# Antibody binding to a DUF3081 domain-containing protein

The target was a DUF3081 domain-containing protein from uncultured Endozoicomonas sp.

Target sequence: MEQHIDLHKCHYAFATILSDGEKTDRGYCLNGVWAESLDDGYTVRLFDGVSELLIFFHNKYELNSPDTATAEKFMASVCRIAERTSPKTKE

Starting antibody Fv: VH: QVQLVQSGAEVKKPGSSVKVSCKASGGTLRTYEISWVRQAPGQGLEWMGGIIPISGMINYAQKFQGRVTITADESTSTAYMELSSLRSEDTAVYYCAREELPEVKIKAKPVRDNEIWGQGTTVTVSS VL: QSALTQPASVSASPGQSITISCTGTSSDVEYFEYVSWYQQHPGKAPKLLIFDVSNRPSGVSHRFSGSKSGNTASLTISGLQAEDEADYYCSSHSKKKPEVFGTGTKVTVL

Predicted structure:
């Protein structure tokens, strides 16, 4: 079994959702992807209605989704957010 | 080529604080994990904590919780470690390190460049 | 929590192979998921030799190999050379637990 998760892109997506997304009851949301920091202070979460990606220290992660096709769709949404134009206009 | 350049040696009195800097030259700290590791004279390595600046993830070893503060300034590509209430047993060389992300491909062993370590900062705590 | 246990020293002649063990406690098995190995020459910063149990970063000699069985990890140095004389540290972490270093092993080339 092989994985194709680019954690650099995931961190970019997280930051983009926080800067460009709309505030909700559970973190921020952009293009159907939510982002929040967990209470432990060192775990971040990207999620939609059916899938979630937990990112931990040491470049470790946990991807929870009902099936592979759903997981791929979710990760494609995360990658699209990461590939938006440079965030330097936000600084 | 990315290098981590740390601030110079410090001599401190007990009860004071020290703040060590770690500047990336030729690269970024933003989406990488930056760790702080210390080594007392003649002793082993001890992880103190780390930060991933872009996502705001910060983790501290329990031993240092409450005395250590790790921050980063993305505009200057510099990470900082501040240790307060210094004691003689805090005399050590303090290192910063940037963890590289391994490249993962189907049916292949992961490949990544080695970690990048700063040169170390000697902190001496004495009366 | 305790540091990971390593032998204090190991010595061998040039050309021989050595193995350095790194043992977690039974209560720490869940924290002994990902093991790294570091080499440190006197006065120098540590250098990563092995990550995630058995993987070498770019530029590390194939003479270094890593493995794990149960709660014991091993670093093997084959074809021992004078420049391999250094201190060696293991470390471990898991998804949710931070890095813990071993006690260190001094390797002497006779």
């Amino acid at each position: 079994m092989e994985q194709h998760i680019d954690l650099h892109k995931c961190h970019y997506a997280f930051a983009t959702i926080l800067s460009d997304g709309e505030k909700t009851d559970r973190g921020y949301c952009l293009n159907g992807v939510w982002a929040e920091s967990l209470d432990d202070g060192y775990t971040v979460r990207l999620f939609d209605g059916v899938s979630e990606l937990l990112i931990f220290f040491h470049n470790k992660y946990e991807l929870n989704s009902p099936d592979t096709a759903t997981a791929e769709k979710f990760m494609a949404s995360v990658c699209r957010i990461a590939e938006r134009t440079s965030p330097k206009t936000k600084e | 080529q990315v290098q981590l350049v740390q601030s110079g040696a410090e001599v401190k009195k007990p009860g004071s604080s020290v703040k060590v800097s770690c500047k990336a030259s030729g690269g970024t700290l933003r989406t990488y994990e930056i760790s702080w590791v210390r080594q007392a004279p003649g002793q082993g390595l001890e992880w103190m904590g780390g930060i991933i600046p872009i996502s705001g993830m910060i983790n501290y070893a329990q031993k240092f919780q409450g005395r250590v503060t790790i921050t980063a300034d993305e505009s200057t590509s510099t990470a900082y470690m501040e240790l307060s209430s210094l004691r003689s047993e805090d005399t050590a060389v303090y290192y910063c390190a940037r963890e590289e992300l391994p490249e993962v491909k189907i049916k292949a062993k992961p490949v990544r460049d080695n970690e990048i370590w700063g040169q170390g900062t000697t902190v001496t705590v004495s009366s | 929590q305790s540091a990971l246990t390593q032998p204090a020293s190991v010595s061998a002649s040039p050309g021989q192979s050595i193995t350095i063990s790194c043992t977690g406690t039974s209560s720490d098995v869940e924290y002994f998921e990902y093991v790294s190995w570091y080499q440190q020459h006197p006065g120098k910063a540590p250098k990563l030799l092995i990550f995630d149990v058995s993987n070498r970063p770019s530029g590390v000699s194939h003479r270094f190999s890593g493995s794990k069985s149960g709660n014991t990890a091993s670093l093997t140095i084959s074809g021992l050379q004078a420049e391999d004389e250094a201190d060696y540290y293991c470390s471990s972490h898991s998804k949710k637990k931070p890095e813990v270093f071993g006690t260190g092993t001094k390797v002497t080339v006779l």

All structures and shifts in binding were computed predictions, unconfirmed by measurement.

## Around the target's N-terminal helix

Step 1 combined H:R112F and L:V35Y (H: and L: mark the sequentially numbered heavy and light chains; unprefixed residues are the target's). Neither original residue touched the target consistently. The variant's predicted engagement with the target faded. H:Phe112 only grazed Asn59 and L:Tyr35 made no lasting contact, leaving the loss unexplained. Both changes were dropped.

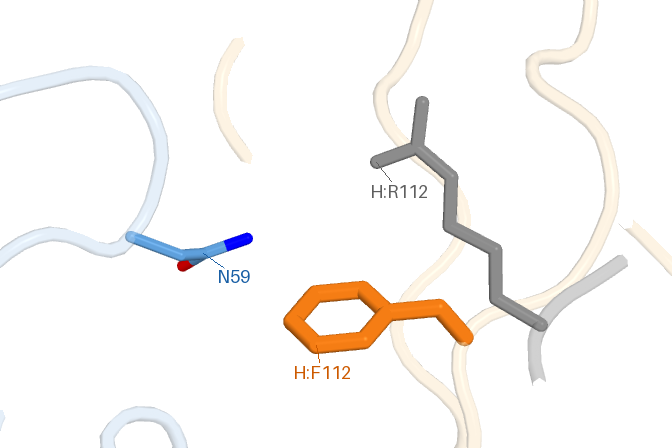
H:R112F near Asn59, with the old side chain gray, the new one orange and target residues blue. Dashes in these pictures mark polar contacts in a single prediction; the text goes by what most predictions agree on, which may be fewer bonds.

Step 2 paired H:T31S with H:K105P. H:Thr31 in CDR-H1 had rested against His8, His11 and Tyr12, while H:Lys105 in CDR-H3 brushed Glu2. In their presence, modelled binding appeared enhanced, and this variant became the baseline. H:Ser31 hydrogen-bonded to His8 and still met Tyr12, H:Pro105 skimmed Gln3 and His4, and H:Glu103 gained a salt bridge to Lys90. The polar contacts or a stiffer loop may have helped.

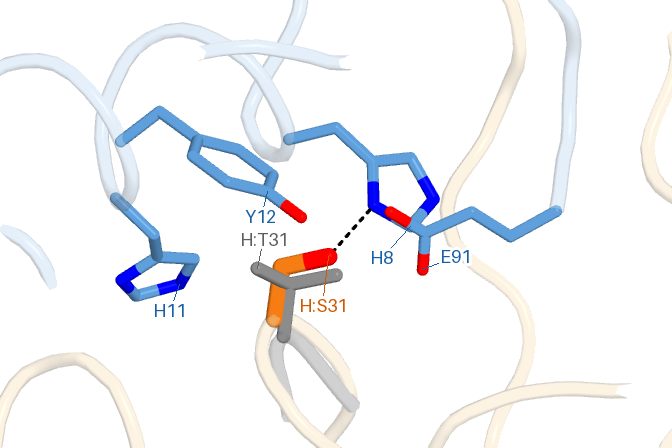
H:T31S with His8, His11, Tyr12 and Glu91.

Step 3 introduced H:S55I and H:L101Q. H:Ser55 in CDR-H2 had hydrogen-bonded to His11 and touched Phe14; H:Leu101 in CDR-H3 lay against Leu7, His8 and Asn59. With these changes, the binder was predicted to bind about as tightly, so the baseline stayed. H:Ile55 packed against His11, Phe14 and Val44, perhaps offsetting the lost bond, while glutamine reached all of leucine's partners.

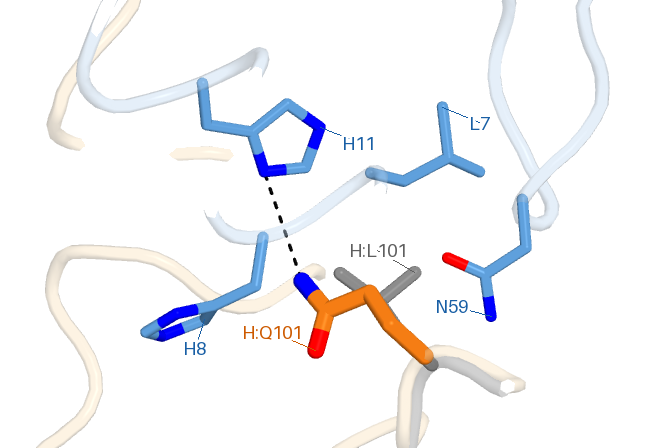
H:L101Q with Leu7, His8, His11 and Asn59.

## The target's His58 loop

Step 4 made H:E33L and H:I58R. H:Glu33 had touched Phe57 and hydrogen-bonded to the side chain and backbone of His58; H:Ile58 shared a backbone hydrogen bond with Gly41. For a binder carrying both, affinity was expected to hold steady, and neither was kept. H:Leu33 retained only Phe57, and H:Arg58 grazed Gly41 and Phe57, suggesting those hydrogen bonds gave little net benefit.

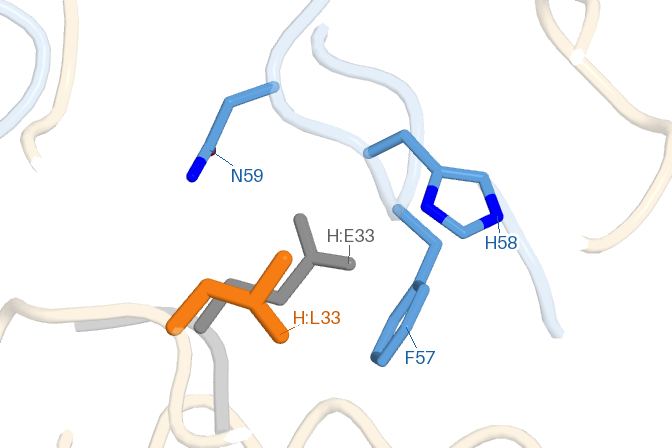
H:E33L with Phe57, His58 and Asn59.

Step 5 joined H:Y32F to L:E99Y. H:Tyr32 had leaned on His8, and the backbone of L:Glu99 in CDR-L3 hydrogen-bonded to His58. The variant's computed engagement remained steady, leaving the baseline in place. H:Phe32 met His8 and Glu91, and L:Tyr99 lay against His58. The hydroxyl of H:Tyr32 seemed dispensable.

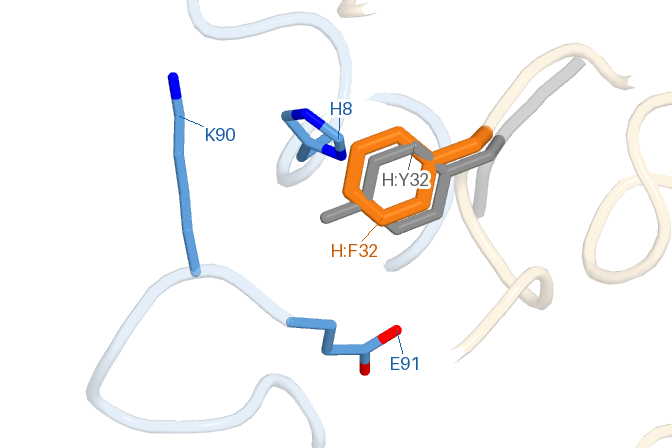
H:Y32F with His8, Lys90 and Glu91.

## Along CDR-H3 and CDR-H1

Step 6 tried H:E100P and H:E103G. The H:Glu100 backbone had hydrogen-bonded to Asn59, and H:Glu103 paired with Lys90. In their presence, predicted binding appeared greatly diminished, and both were discarded. H:Pro100 kept a backbone bond to Asn59, while H:Gly103 merely brushed Ile5 and Asp6. Packing elsewhere on Tyr12, His58 and Glu91 disappeared. Since step 4 had lost the salt bridge harmlessly, altered loop geometry from proline or glycine seemed the likelier cause.

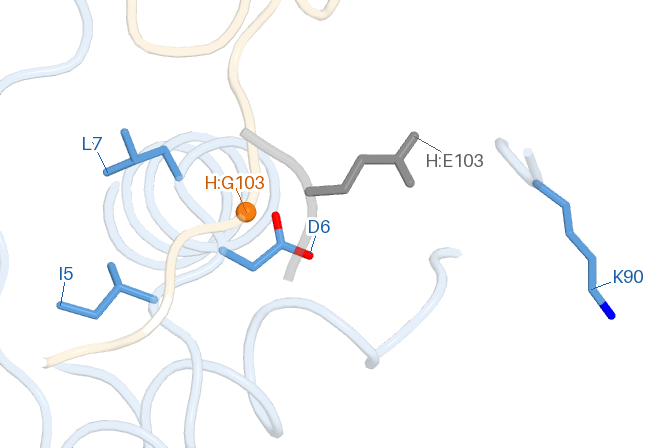
H:E103G with Ile5, Asp6, Leu7 and Lys90.

Step 7 combined H:R30S and H:P110Y. H:Arg30 had grazed Tyr12, and H:Pro110 had no stable partner. With this pair, the modelled binder appeared to bind more tightly and became the baseline. H:Ser30 still grazed Tyr12, whereas H:Tyr110 lay against Lys60 and Tyr61, its backbone hydrogen-bonding to Tyr61. Replacing proline frees a backbone amide and relaxes the chain, which may have suited this target strand, although neither change was tested alone.

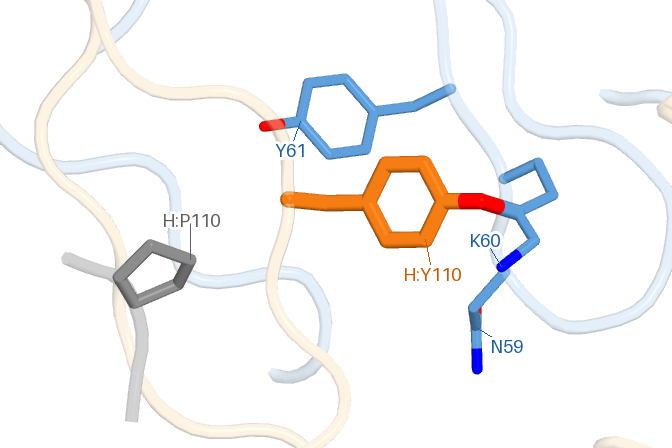
H:P110Y with Asn59, Lys60 and Tyr61, the old binder overlaid on the new pose.

Step 8 paired H:Y32F with H:V104T. H:Tyr32 had contacted His8, and H:Val104 shared a backbone hydrogen bond with Ile5. Should the binder carry both, its affinity was predicted to stay level; the baseline stood. H:Phe32 again met His8 and Glu91, but H:Thr104 had no lasting partner, and H:Ile106 left Ala71, Glu72 and Met75. The contacts did not explain this tolerance.

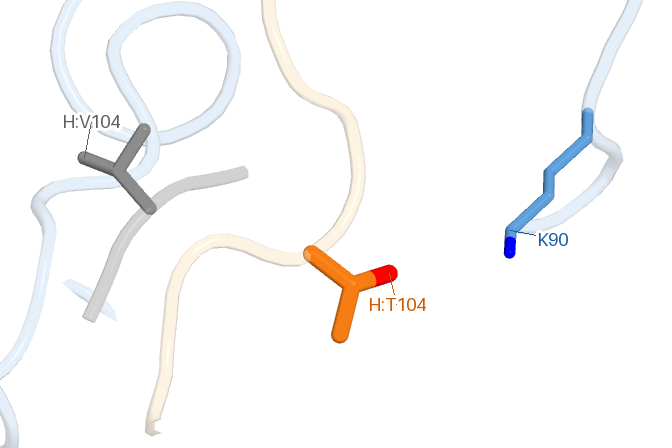
H:V104T with Lys90, the old binder overlaid on the new pose.

Step 9 made H:T28R and H:Y32N in CDR-H1. H:Thr28 had hydrogen-bonded to Glu91, while H:Tyr32 covered His8. The variant's modelled engagement weakened, and it was set aside. H:Arg28 rested on Pro87 instead, and H:Asn32 scarcely reached His8. Losing the ring, the threonine's bond or both could have been responsible.

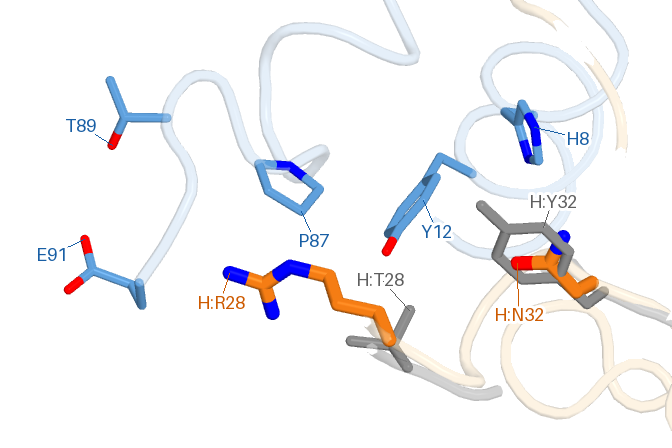
H:T28R and H:Y32N with His8, Tyr12, Pro87, Thr89 and Glu91.

Step 10 combined H:Y32F and H:Y110T, replacing the tyrosines against His8 and against Lys60 and Tyr61, respectively. In their presence, computed binding appeared unaffected, and the baseline remained. H:Phe32 behaved as before, while H:Thr110 hydrogen-bonded to Lys60. A small polar residue could apparently stand in for H:Tyr110.

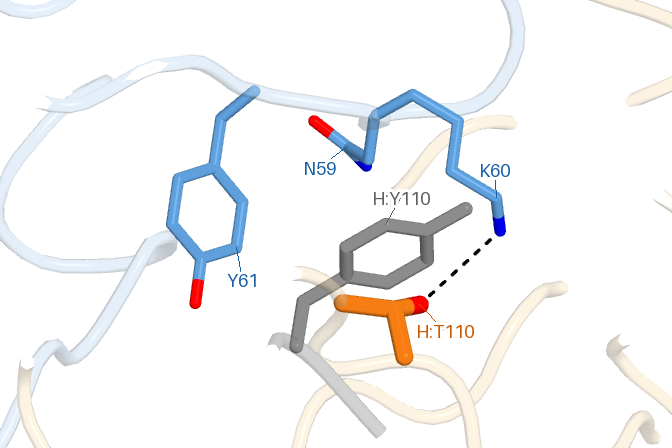
H:Y110T with Asn59, Lys60 and Tyr61.

## The light-chain edge and neighbouring heavy-chain loops

Step 11 introduced H:L101S and L:K96D. H:Leu101 had packed against Leu7 and Asn59; L:Lys96 had no persistent contact in this baseline. With both, the binder was predicted to bind less tightly, and neither was kept. H:Ser101 only brushed His8, L:Asp96 found no partner, and CDR-H3 traded contacts with Thr68, Ala71 and Glu72 for more with Tyr61. Serine may have been too short, though the charge reversal could also have mattered.

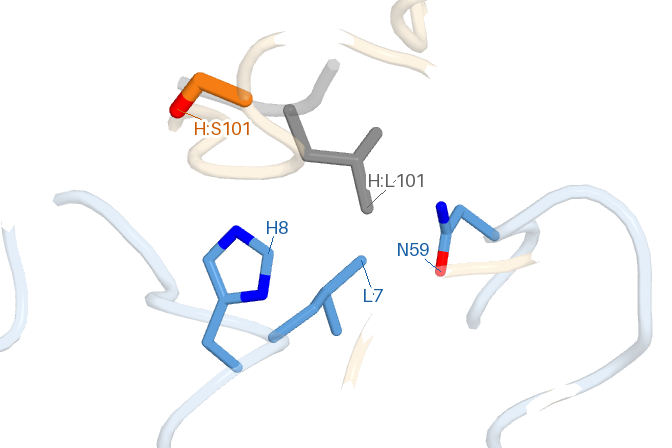
H:L101S with Leu7, His8 and Asn59.

Step 12 tried L:Y34N and L:E99R. L:Tyr34 in CDR-L1 had rested on Lys60, and the L:Glu99 backbone hydrogen-bonded to His58. For a binder carrying these, expected affinity held steady, so the baseline stayed. L:Asn34 both touched and hydrogen-bonded to Lys60. L:Arg99 packed against His58 and kept the backbone bond, which plausibly needed no particular side-chain charge.

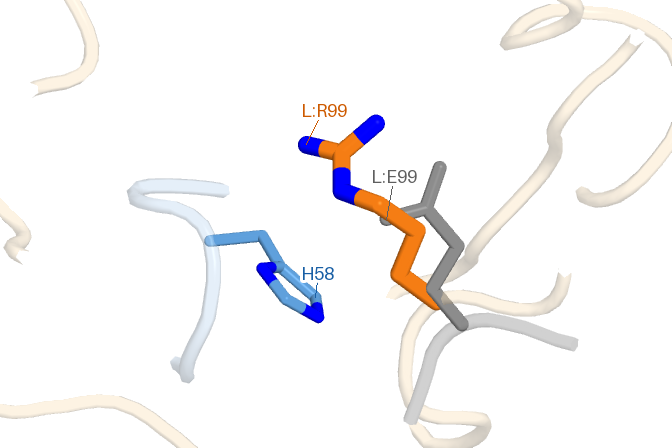
L:E99R with His58.

Step 13 made H:I54T and H:M57I in CDR-H2. H:Ile54 had covered His11, Tyr12 and Ala15, and H:Met57 touched Tyr42 and Val44. The variant's predicted engagement remained about the same, and it was not adopted. H:Thr54 kept only Tyr12, and H:Ile57 only Val44. New contacts between H:Leu101 and His8 may have compensated for the thinner hydrophobic packing.

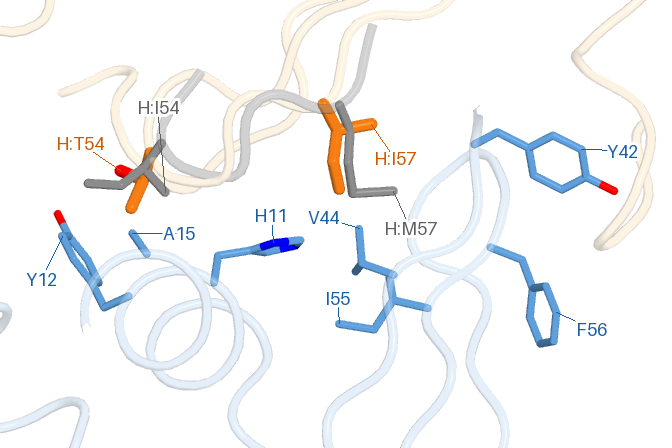
H:I54T and H:M57I with His11, Tyr12, Ala15, Tyr42 and Val44.

Step 14 paired H:L101P with H:Y110R. The leucine had met Leu7 and Asn59, the tyrosine Lys60 and Tyr61. In the presence of both changes, modelled binding appeared unaltered, and the baseline stood. H:Pro101 packed against Leu7 and His8, while H:Arg110 made no stable contact. This suggested that step 7 owed more to removing proline, or to H:R30S, than to tyrosine itself.

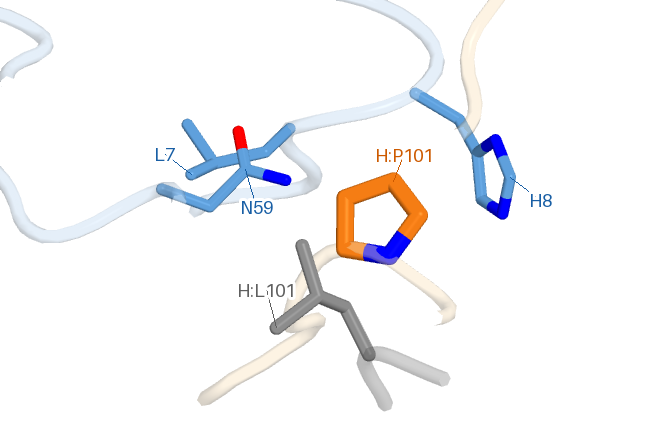
H:L101P with Leu7, His8 and Asn59.

Step 15 combined H:T28R and H:I106Q. H:Thr28 had hydrogen-bonded to Glu91, and H:Ile106 nestled among Gln3, His4, Leu63, Ala71, Glu72 and Met75. With these changes, the binder was predicted to bind far less tightly, and both were rejected. Neither new residue held a contact, and the binder shifted on the target. Polar glutamine probably suited the partly hydrophobic site poorly, but H:T28R, also present in step 9, may have contributed.

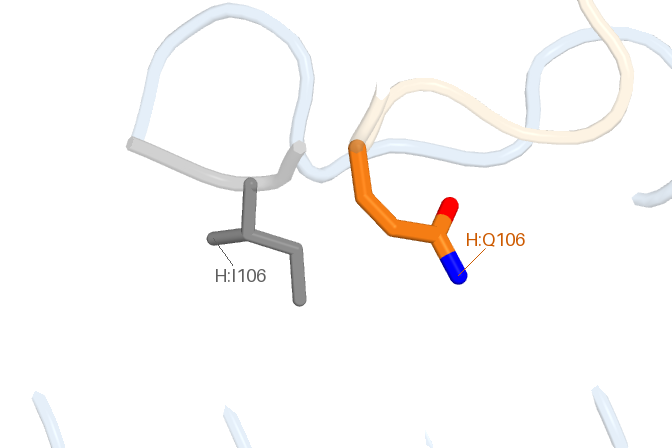
H:I106Q, with the old binder overlaid on the new pose and no target residue close enough to draw.

## The whole interface

The best design carried H:T31S and H:K105P from step 2, and H:R30S and H:P110Y from step 7. Its predicted binding far exceeded that of the starting antibody, and its interface was modelled with confidence.

Final sequence: VH: QVQLVQSGAEVKKPGSSVKVSCKASGGTLSSYEISWVRQAPGQGLEWMGGIIPISGMINYAQKFQGRVTITADESTSTAYMELSSLRSEDTAVYYCAREELPEVPIKAKYVRDNEIWGQGTTVTVSS VL: QSALTQPASVSASPGQSITISCTGTSSDVEYFEYVSWYQQHPGKAPKLLIFDVSNRPSGVSHRFSGSKSGNTASLTISGLQAEDEADYYCSSHSKKKPEVFGTGTKVTVL

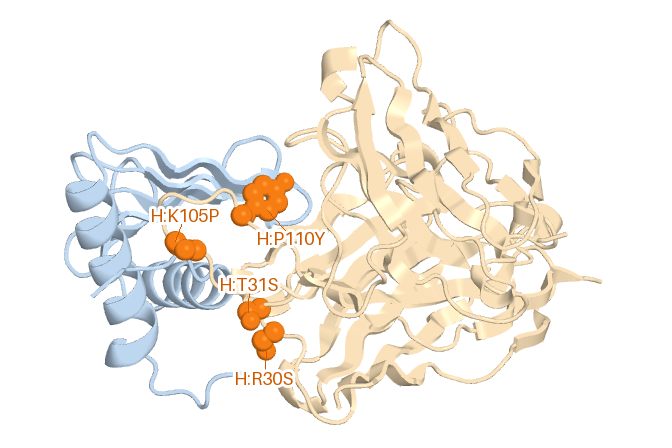
The final complex, with the target pale blue, the binder pale orange and side chains differing from the start as orange spheres.

The predictions favored a binder spanning the target's helix from Leu7 to Ala15 and its segment from Phe56 to Glu62. At the helix, they favored an aromatic ring at H:32 and a residue able to reach Leu7 at H:101, where leucine, glutamine and proline all served. Serines at H:30 and H:31 accompanied the gains. Around His58 and Lys60, where L:Asp52 supplied a salt bridge, several neighbouring side chains proved replaceable.

Along CDR-H3, the favored designs had proline at H:105, hydrophobic isoleucine at H:106 facing Leu63 and Met75, and tyrosine, threonine or arginine rather than proline at H:110. The predictions argued most strongly against H:E100P with H:E103G and H:T28R with H:I106Q, and also against H:T28R with H:Y32N, H:L101S with L:K96D, and H:R112F with L:V35Y. Because changes always came in pairs, each single-position preference remained an inference.